# Mutating an antibody Fv against a charged site on a DUF3006 protein

A protein surface rich in charged and polar groups is well solvated, and a binder must replace the hydrogen bonds to water that it displaces. The site studied here, on a DUF3006 domain-containing protein from Eubacteriales, poses this problem with both signs of charge: acidic and basic stretches lie alongside a few aliphatic side chains. All structures and binding effects described here are computed, and none has been measured.

The target sequence is: MKNEQEYIILQIQEDDYGCEERPVGAKRTVFVRLKDAKENERMIRQEDDWLYEQGIDEGDLVVLTENHLYKKWKRGK

The starting Fv is: VH: QVQLQQSGAELMKPGASVKISCKATGYIFTNFLIAWVKQRPGHGLEWIGEIDISDGETNYNEKFKGKATFTADTSSNTAYMQLSSLTSEDSAVYYCARANQTTYIALYWGQGTTLTVSS VL: DIQMTQTTSSLSASLGDRVTISCRASQDIDGWLNWYQQKPDGTVKLLIYYASELKSGVPSRFSGSGSGTDYSLTISNLEQEDIATYFCQQNYGLPLTFGGGTKLEIK

Backbone model:
Amino acid sequence: MKNEQEYIILQIQEDDYGCEERPVGAKRTVFVRLKDAKENERMIRQEDDWLYEQGIDEGDLVVLTENHLYKKWKRGK
Amino acid sequence: QVQLQQSGAELMKPGASVKISCKATGYIFTNFLIAWVKQRPGHGLEWIGEIDISDGETNYNEKFKGKATFTADTSSNTAYMQLSSLTSEDSAVYYCARANQTTYIALYWGQGTTLTVSS
Amino acid sequence: DIQMTQTTSSLSASLGDRVTISCRASQDIDGWLNWYQQKPDGTVKLLIYYASELKSGVPSRFSGSGSGTDYSLTISNLEQEDIATYFCQQNYGLPLTFGGGTKLEIK
Repeated sequence: MKNEQEYIILQIQEDDYGCEERPVGAKRTVFVRLKDAKENERMIRQEDDWLYEQGIDEGDLVVLTENHLYKKWKRGK
Repeated sequence: QVQLQQSGAELMKPGASVKISCKATGYIFTNFLIAWVKQRPGHGLEWIGEIDISDGETNYNEKFKGKATFTADTSSNTAYMQLSSLTSEDSAVYYCARANQTTYIALYWGQGTTLTVSS
Repeated sequence: DIQMTQTTSSLSASLGDRVTISCRASQDIDGWLNWYQQKPDGTVKLLIYYASELKSGVPSRFSGSGSGTDYSLTISNLEQEDIATYFCQQNYGLPLTFGGGTKLEIK
């Protein structure tokens, strides 16, 4: 049984907070606009350092599992 | 801030080999591809191929198999392209680019390295 | 190999104009089409990926459209800094291939 859905990352947008009023210990987040195979779009929040550590960037193919984005396999093979 | 810094211009004789470097900063080097692109005057852009820094896997355009060899040194965050058996047809500007592993989209490019091959 | 064709190799326009640069693929590439800008000094930047998505930091006067085999880049309100050569590129399949480029000059 599949628990994942595939997306292309359309855009990564800065959080509207402007990084000022974050609580102590709060992680910086960004908004990620995604598109699935049915052409439906959604917007999700991800931690900025999660995307940095995973090497996820605009135009990537990703899967969403337990509220985290992961890179999919290389396209074109 | 992502930057790719390429080595300087090269003047080479036919039959020699040359190694062009591409030093990456501002991101985790092992999470991306480094692609290589050739541009001759009057001949647009040609994709030479890429190296996946995570595992060293390479893909070459068939036109450049035997001409180009990609390597990388993860301790210095530097990718290399070696061109062998140089001819005048190898005179060009060469670019490296950081490309997404999943889609091959080249989001960031180096400044280019000019190679001149003359006798 | 997928051939990418930009039939217009050179284009001249005035500041403030709207221009459209065309790109055709030899087969359906399902929107896997990118646009790159090369400035006269050789600097290359990604403008548009996946046919119509604007890379972060690119001015909104750039837009991309198209599907199947036919794609275009539109530049509105031309500025002096838009003097460049524009390349399309397919990333549908390997080898990755570029169009021949369209050089934009401003009168």

Numbering is sequential along each chain, not by an antibody scheme. Binder residues are marked VH or VL, and unmarked residues belong to the target.

In the starting model, CDR-H3 lies along the target's D57 to L61, CDR-H1 meets Y52 to G55, and CDR-H2 faces K74 and K77. VL covers I8, L10, R33 and K35 and also reaches E58 and R75. Each candidate is made from, and compared with, the best design so far, called the baseline.

## VH E57D and VH N100W

VH E57 forms a salt bridge with K77, while VH N100 hydrogen-bonds to the E58 backbone and rests against D60. With both mutated, the Fv ranks far worse, and no reliable pose emerges. Aspartate shortens the reach toward K77, and tryptophan puts a bulky ring in a polar spot; either could be responsible.

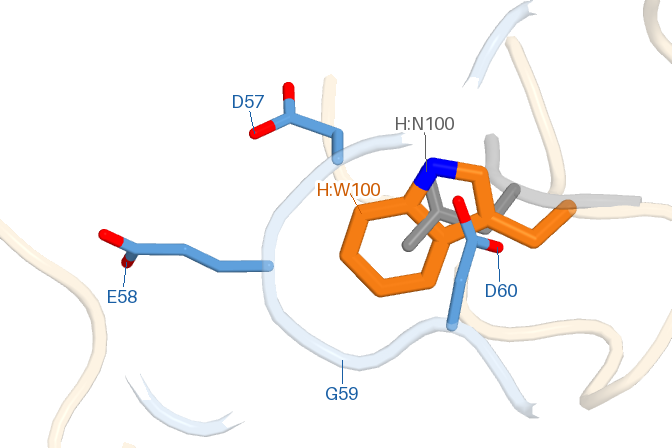
VH N100W near target D57 to D60, with the old side chain gray, the new one orange and target residues blue. Dashes in these pictures mark polar contacts in a single prediction; only those that persist from model to model count as bonds in the text.

## VH F32Y

VH F32, in CDR-H1, lies against G55. Adding a hydroxyl is predicted to be neutral, and the baseline stands. Tyrosine hydrogen-bonds to D57 and the G55 backbone, but contacts with K74 and R75 disappear elsewhere, possibly offsetting the gain.

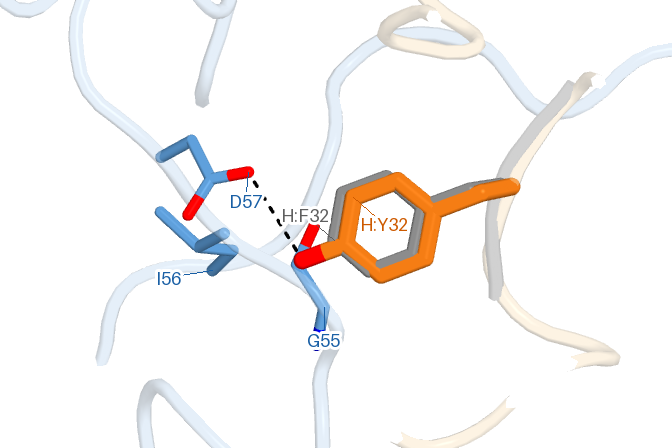
VH F32Y beside target G55, I56 and D57.

## VH N31D

VH N31 hydrogen-bonds to the E53 backbone, touches G55 and bonds to K71 through its own backbone. The aspartate candidate is predicted to bind far more weakly, and its placement is uncertain. Although similar in shape, aspartate cannot donate a hydrogen bond to a backbone carbonyl and brings negative charge near E53, which plausibly explains the loss.

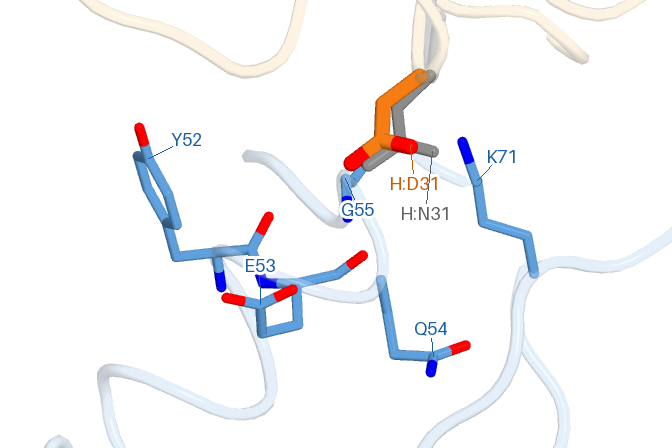
VH N31D laid onto the earlier pose, near target E53, G55 and K71.

## VL Y92N

VL Y92, in CDR-L3, hydrogen-bonds to R75 through its backbone alone. Asparagine is predicted to be beneficial and enters the baseline. It keeps that bond and adds one from its side chain, suggesting that a small polar group serves this arginine better than the ring does.

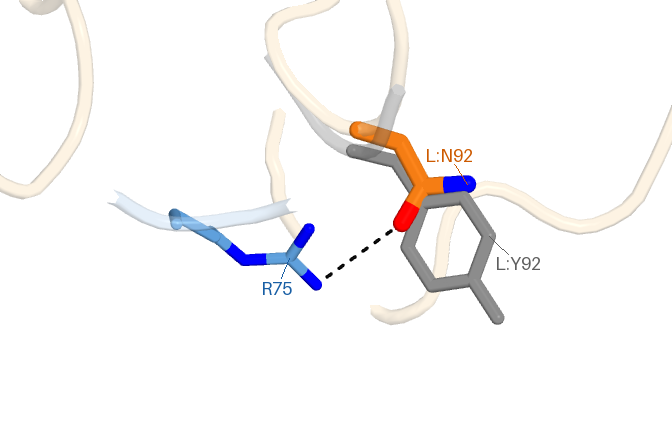
VL Y92N beside target R75.

## VH T102Q and VL S56L

VH T102 hydrogen-bonds to D60 and the L61 backbone, nestles against L61 and K71, and pairs backbones with R75. VL S56 bonds to E58 through both side chain and backbone. This candidate is far inferior by the score and cannot be placed with confidence. Both mutations remove a bonding hydroxyl, so this result alone cannot separate them.

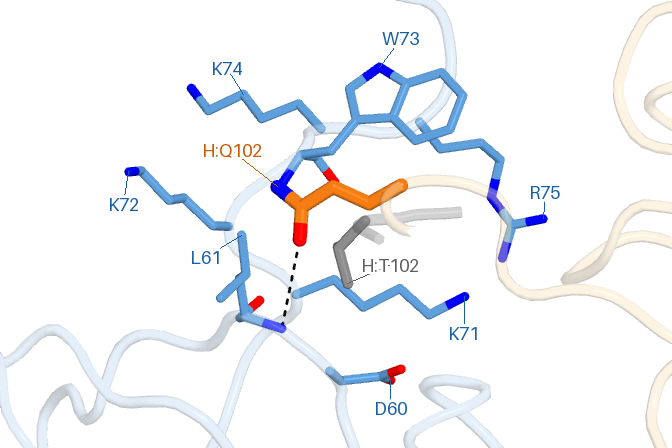
VH T102Q among target D60, L61 and K71 to R75.

## VH R98Q

VH R98, in CDR-H3, forms a salt bridge with D57. With glutamine, the Fv is expected to be a much weaker binder. The new residue finds no stable partner, and CDR-H1 loses contacts with E53 and G55, although CDR-H3 gains some at W73 and K74. The charge pair probably helps hold the neighboring loop in place.

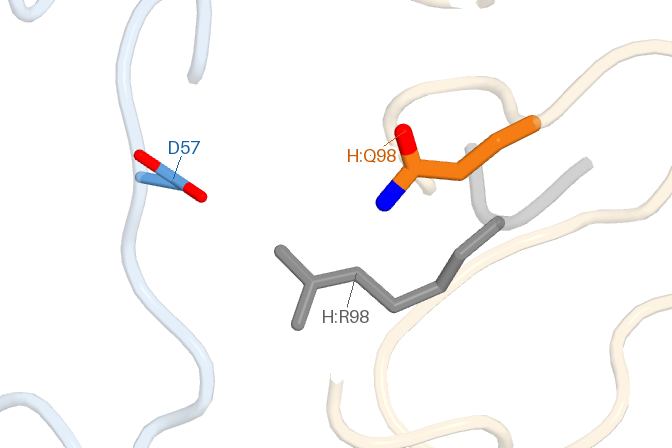
VH R98Q near target D57.

## VL S56L

Here the CDR-L2 serine that bonds to E58 is mutated alone. The candidate ranks level with the baseline and is not kept. Leucine retains the backbone bond, so the hydroxyl appears dispensable. This points to VH T102Q as the main cause of the earlier pair's decline, perhaps because glutamine is too long for that enclosed position.

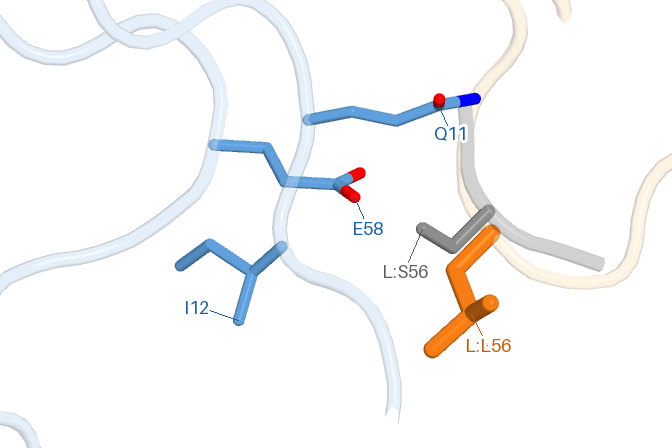
VL S56L near target Q11, I12 and E58.

## VH L107R

VH L107, in CDR-H3, sets a nonpolar side chain against D57 and E58. The arginine candidate is predicted to bind more tightly and becomes the baseline. Arginine forms salt bridges with both carboxylates and hydrogen-bonds to the E58 backbone. VL S56 releases E58, while VL Y49 gains bonds to E58 and Q11. The likely benefit is a countercharge for acids that leucine could only cover.

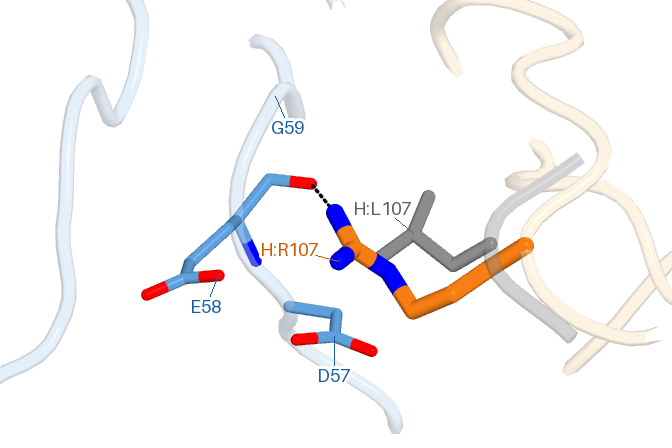
VH L107R beside target D57, E58 and G59.

## VH F32Y in the VH R107 background

VH F32 still lies against G55 in the new baseline. Tyrosine is again predicted to be neutral and is not adopted. It hydrogen-bonds to D57, while VH R107 loses its packing against that residue. In both backgrounds, the added bonding seems to be traded against other contacts.

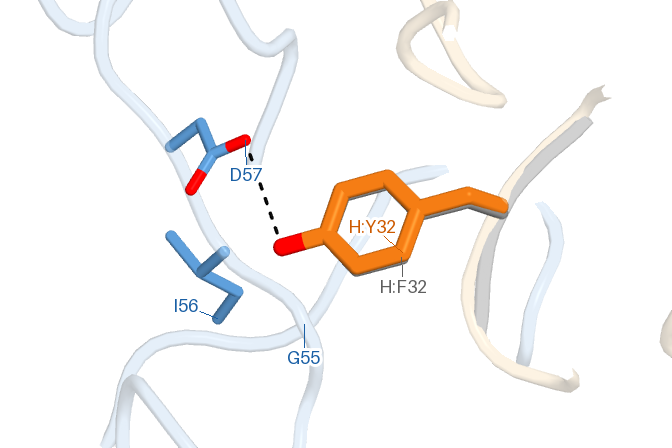
VH F32Y near target G55, I56 and D57.

## VH Y27L

VH Y27, in CDR-H1, only grazes Y52. Leucine is predicted to be strongly deleterious. It makes no lasting target contact, the pose moves, and VH I28 and VH N31 lose their hold on E53. So slight an original contact does not explain the loss; the ring may instead support the loop's shape.

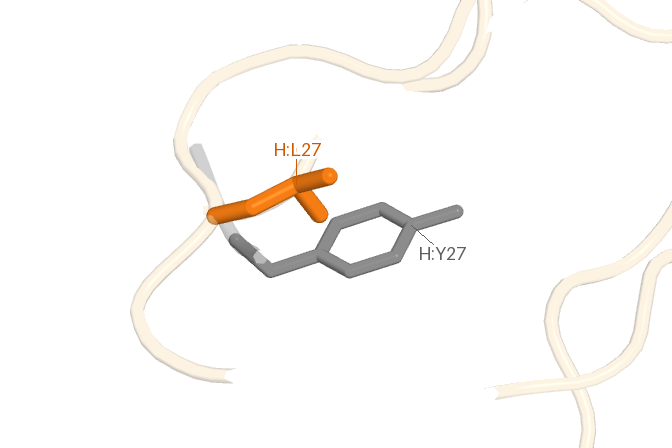
VH Y27L with the old binder laid onto the new pose, and no target residue close enough to draw.

## VH L33Y and VH Y104S

VH L33 makes marginal contact with K74, whereas VH Y104 leans on R75 and hydrogen-bonds to its backbone. The double mutant is superior by the score, and both mutations are carried forward. VH Y33 now bonds to the R75 backbone, and VH S104 scarcely reaches that residue. CDR-H2 also gains a salt bridge from VH D52 to K77 and a hydrogen bond from VH S54 to K74. Relocating the ring may seat the target's basic tail better, but neither mutation can be credited alone.

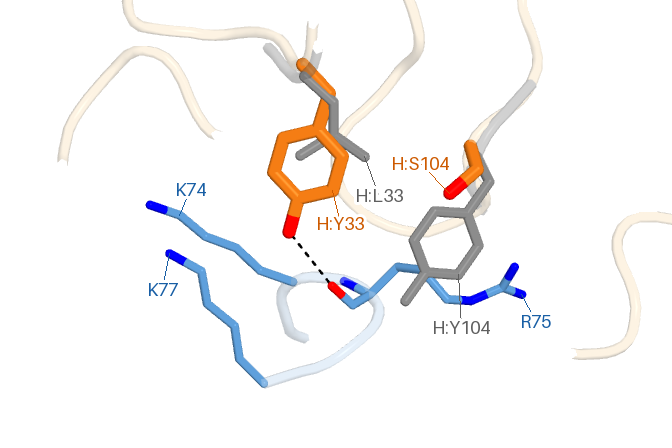
VH L33Y and VH Y104S near target K74, R75 and K77.

## VH D52S

VH D52, in CDR-H2, bridges to both K74 and K77. The serine candidate ranks worse. Serine engages neither lysine, and the contacts of VH Y33 with R75, VH S54 with K74 and VH D55 with K77 also vanish. The carboxylate apparently positions the tail for its neighbors.

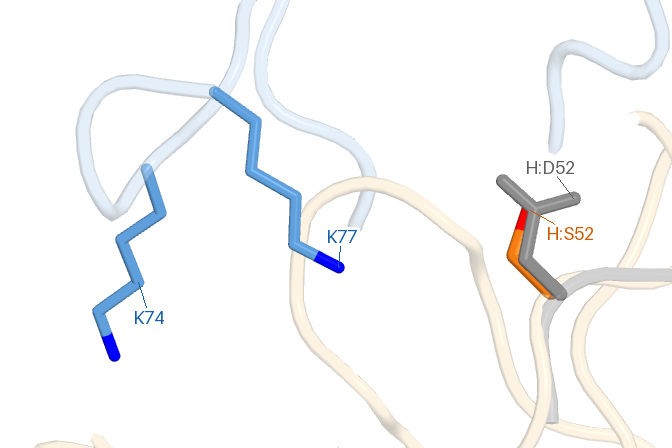
VH D52S near target K74 and K77.

## VL N92D

In the present baseline, VL N92 only brushes R75. Aspartate leaves predicted binding essentially unchanged and is not kept. The backbone hydrogen bond to R75 returns, but no salt bridge forms, so the added charge seems to go unused.

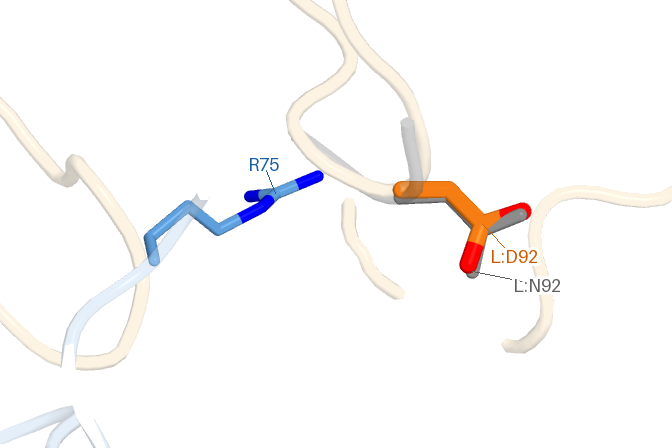
VL N92D beside target R75.

## VH Q101F

VH Q101 hydrogen-bonds to K71, lies against K74 and pairs backbones with R75. The phenylalanine candidate is expected to be a far weaker binder. The ring merely rests on K71, and VH Y33, VH D52 and VH S54 lose contacts with the tail. A rigid group without a hydrogen-bond acceptor probably fits poorly between these lysines.

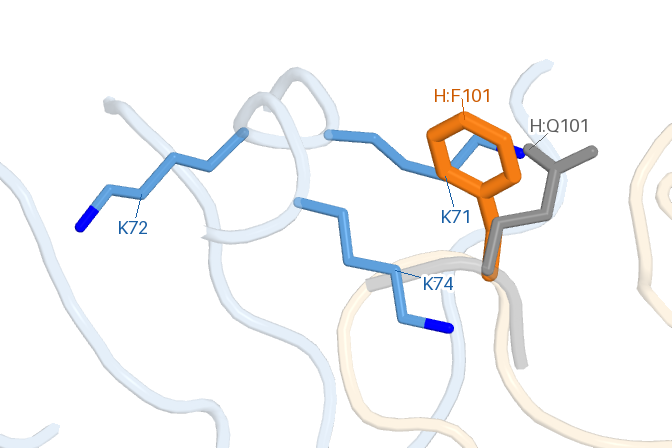
VH Q101F among target K71, K72 and K74.

## VH S54A and VH R107D

VH S54 hydrogen-bonds to K74, and VH R107 pairs with D57 and E58. Together the mutations are predicted to be severely deleterious. Neither new residue holds a target contact, the Fv settles differently, and CDR-H1 loses contacts with Y52 and E53. Repulsion between the new aspartate and the target's acids is the likelier cause, though the lost hydroxyl may contribute.

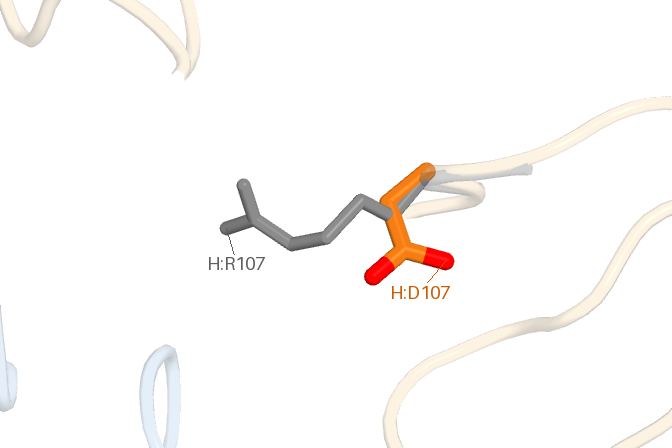
VH R107D with the old binder laid onto the new pose, and no target residue near enough to draw.

## VL L96D

VL L96, in CDR-L3, sits at the edge of contact with R75. The aspartate candidate ranks about the same, so leucine stays. A salt bridge to R75 forms, and VH S104 gains a hydrogen bond to that arginine. The cost of desolvating the carboxylate may cancel these gains.

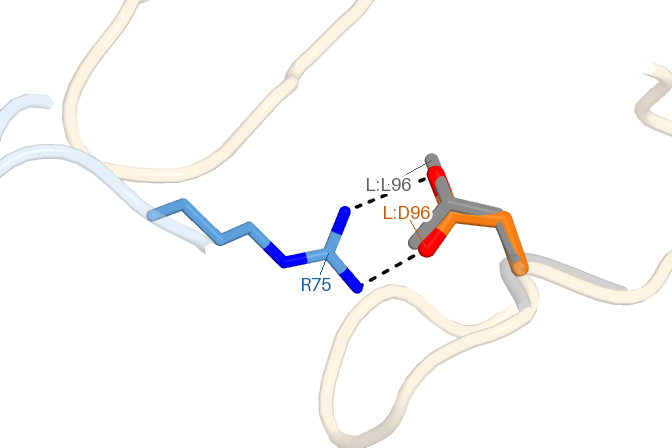
VL L96D beside target R75.

## VL L54Q

VL L54, in CDR-L2, hydrogen-bonds to Q11 through its backbone. Glutamine is predicted to be neutral and is not retained. The same bond persists, as expected for a contact that does not involve the side chain.

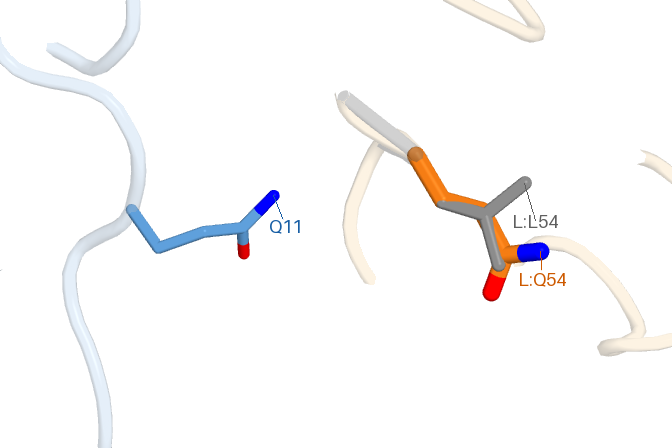
VL L54Q near target Q11.

## The resulting Fv

The best design carries VH L33Y, VH Y104S, VH L107R and VL Y92N. It ranks far better than the starting Fv, and its interface is modelled with confidence.

Its sequence is: VH: QVQLQQSGAELMKPGASVKISCKATGYIFTNFYIAWVKQRPGHGLEWIGEIDISDGETNYNEKFKGKATFTADTSSNTAYMQLSSLTSEDSAVYYCARANQTTSIARYWGQGTTLTVSS VL: DIQMTQTTSSLSASLGDRVTISCRASQDIDGWLNWYQQKPDGTVKLLIYYASELKSGVPSRFSGSGSGTDYSLTISNLEQEDIATYFCQQNNGLPLTFGGGTKLEIK

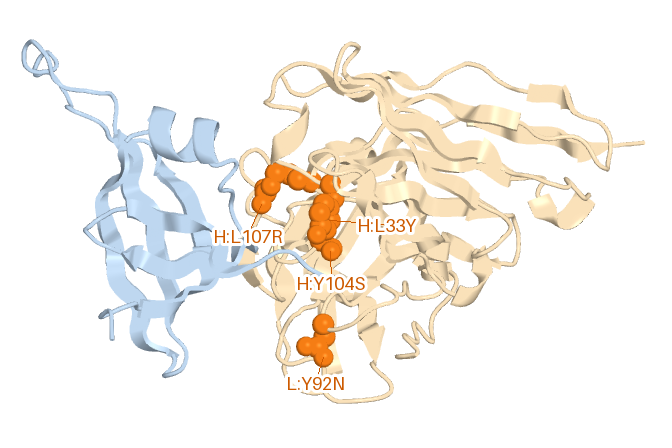
The whole final complex, with the target pale blue, the binder pale orange and the mutated side chains as orange spheres.

## What the target wants from a binder

The predictions favor opposite charges at the site's two charged stretches. The acidic D57 and E58 are best met by arginines at VH 98 and VH 107. The basic K74 and K77 favor aspartate at VH 52, accompanied in the model by VH D55 and VH E57. Tyrosine at VH 33 with serine at VH 104 suits the tail around R75, and asparagine is preferred to tyrosine at VL 92.

Between these stretches, the predictions favor neutral hydrogen-bonding side chains: VH N31 at the E53 backbone, VH Q101 at K71 and, less directly shown, a compact VH T102 at D60 and L61. VH Y27 is worth keeping despite its slight contact. VL W32, VL Y49 and VL Y50 cover the patch around I8, L10 and L61, though their importance is untested.

The changes to avoid are acids facing the E53 or D57 regions, loss of the charges at VH 52 or VH 98, and bulky replacements at VH 101 and probably VH 102. Extra polar groups at VH 32, VL 54 or VL 96 bring no predicted advantage, even where they form a new bond.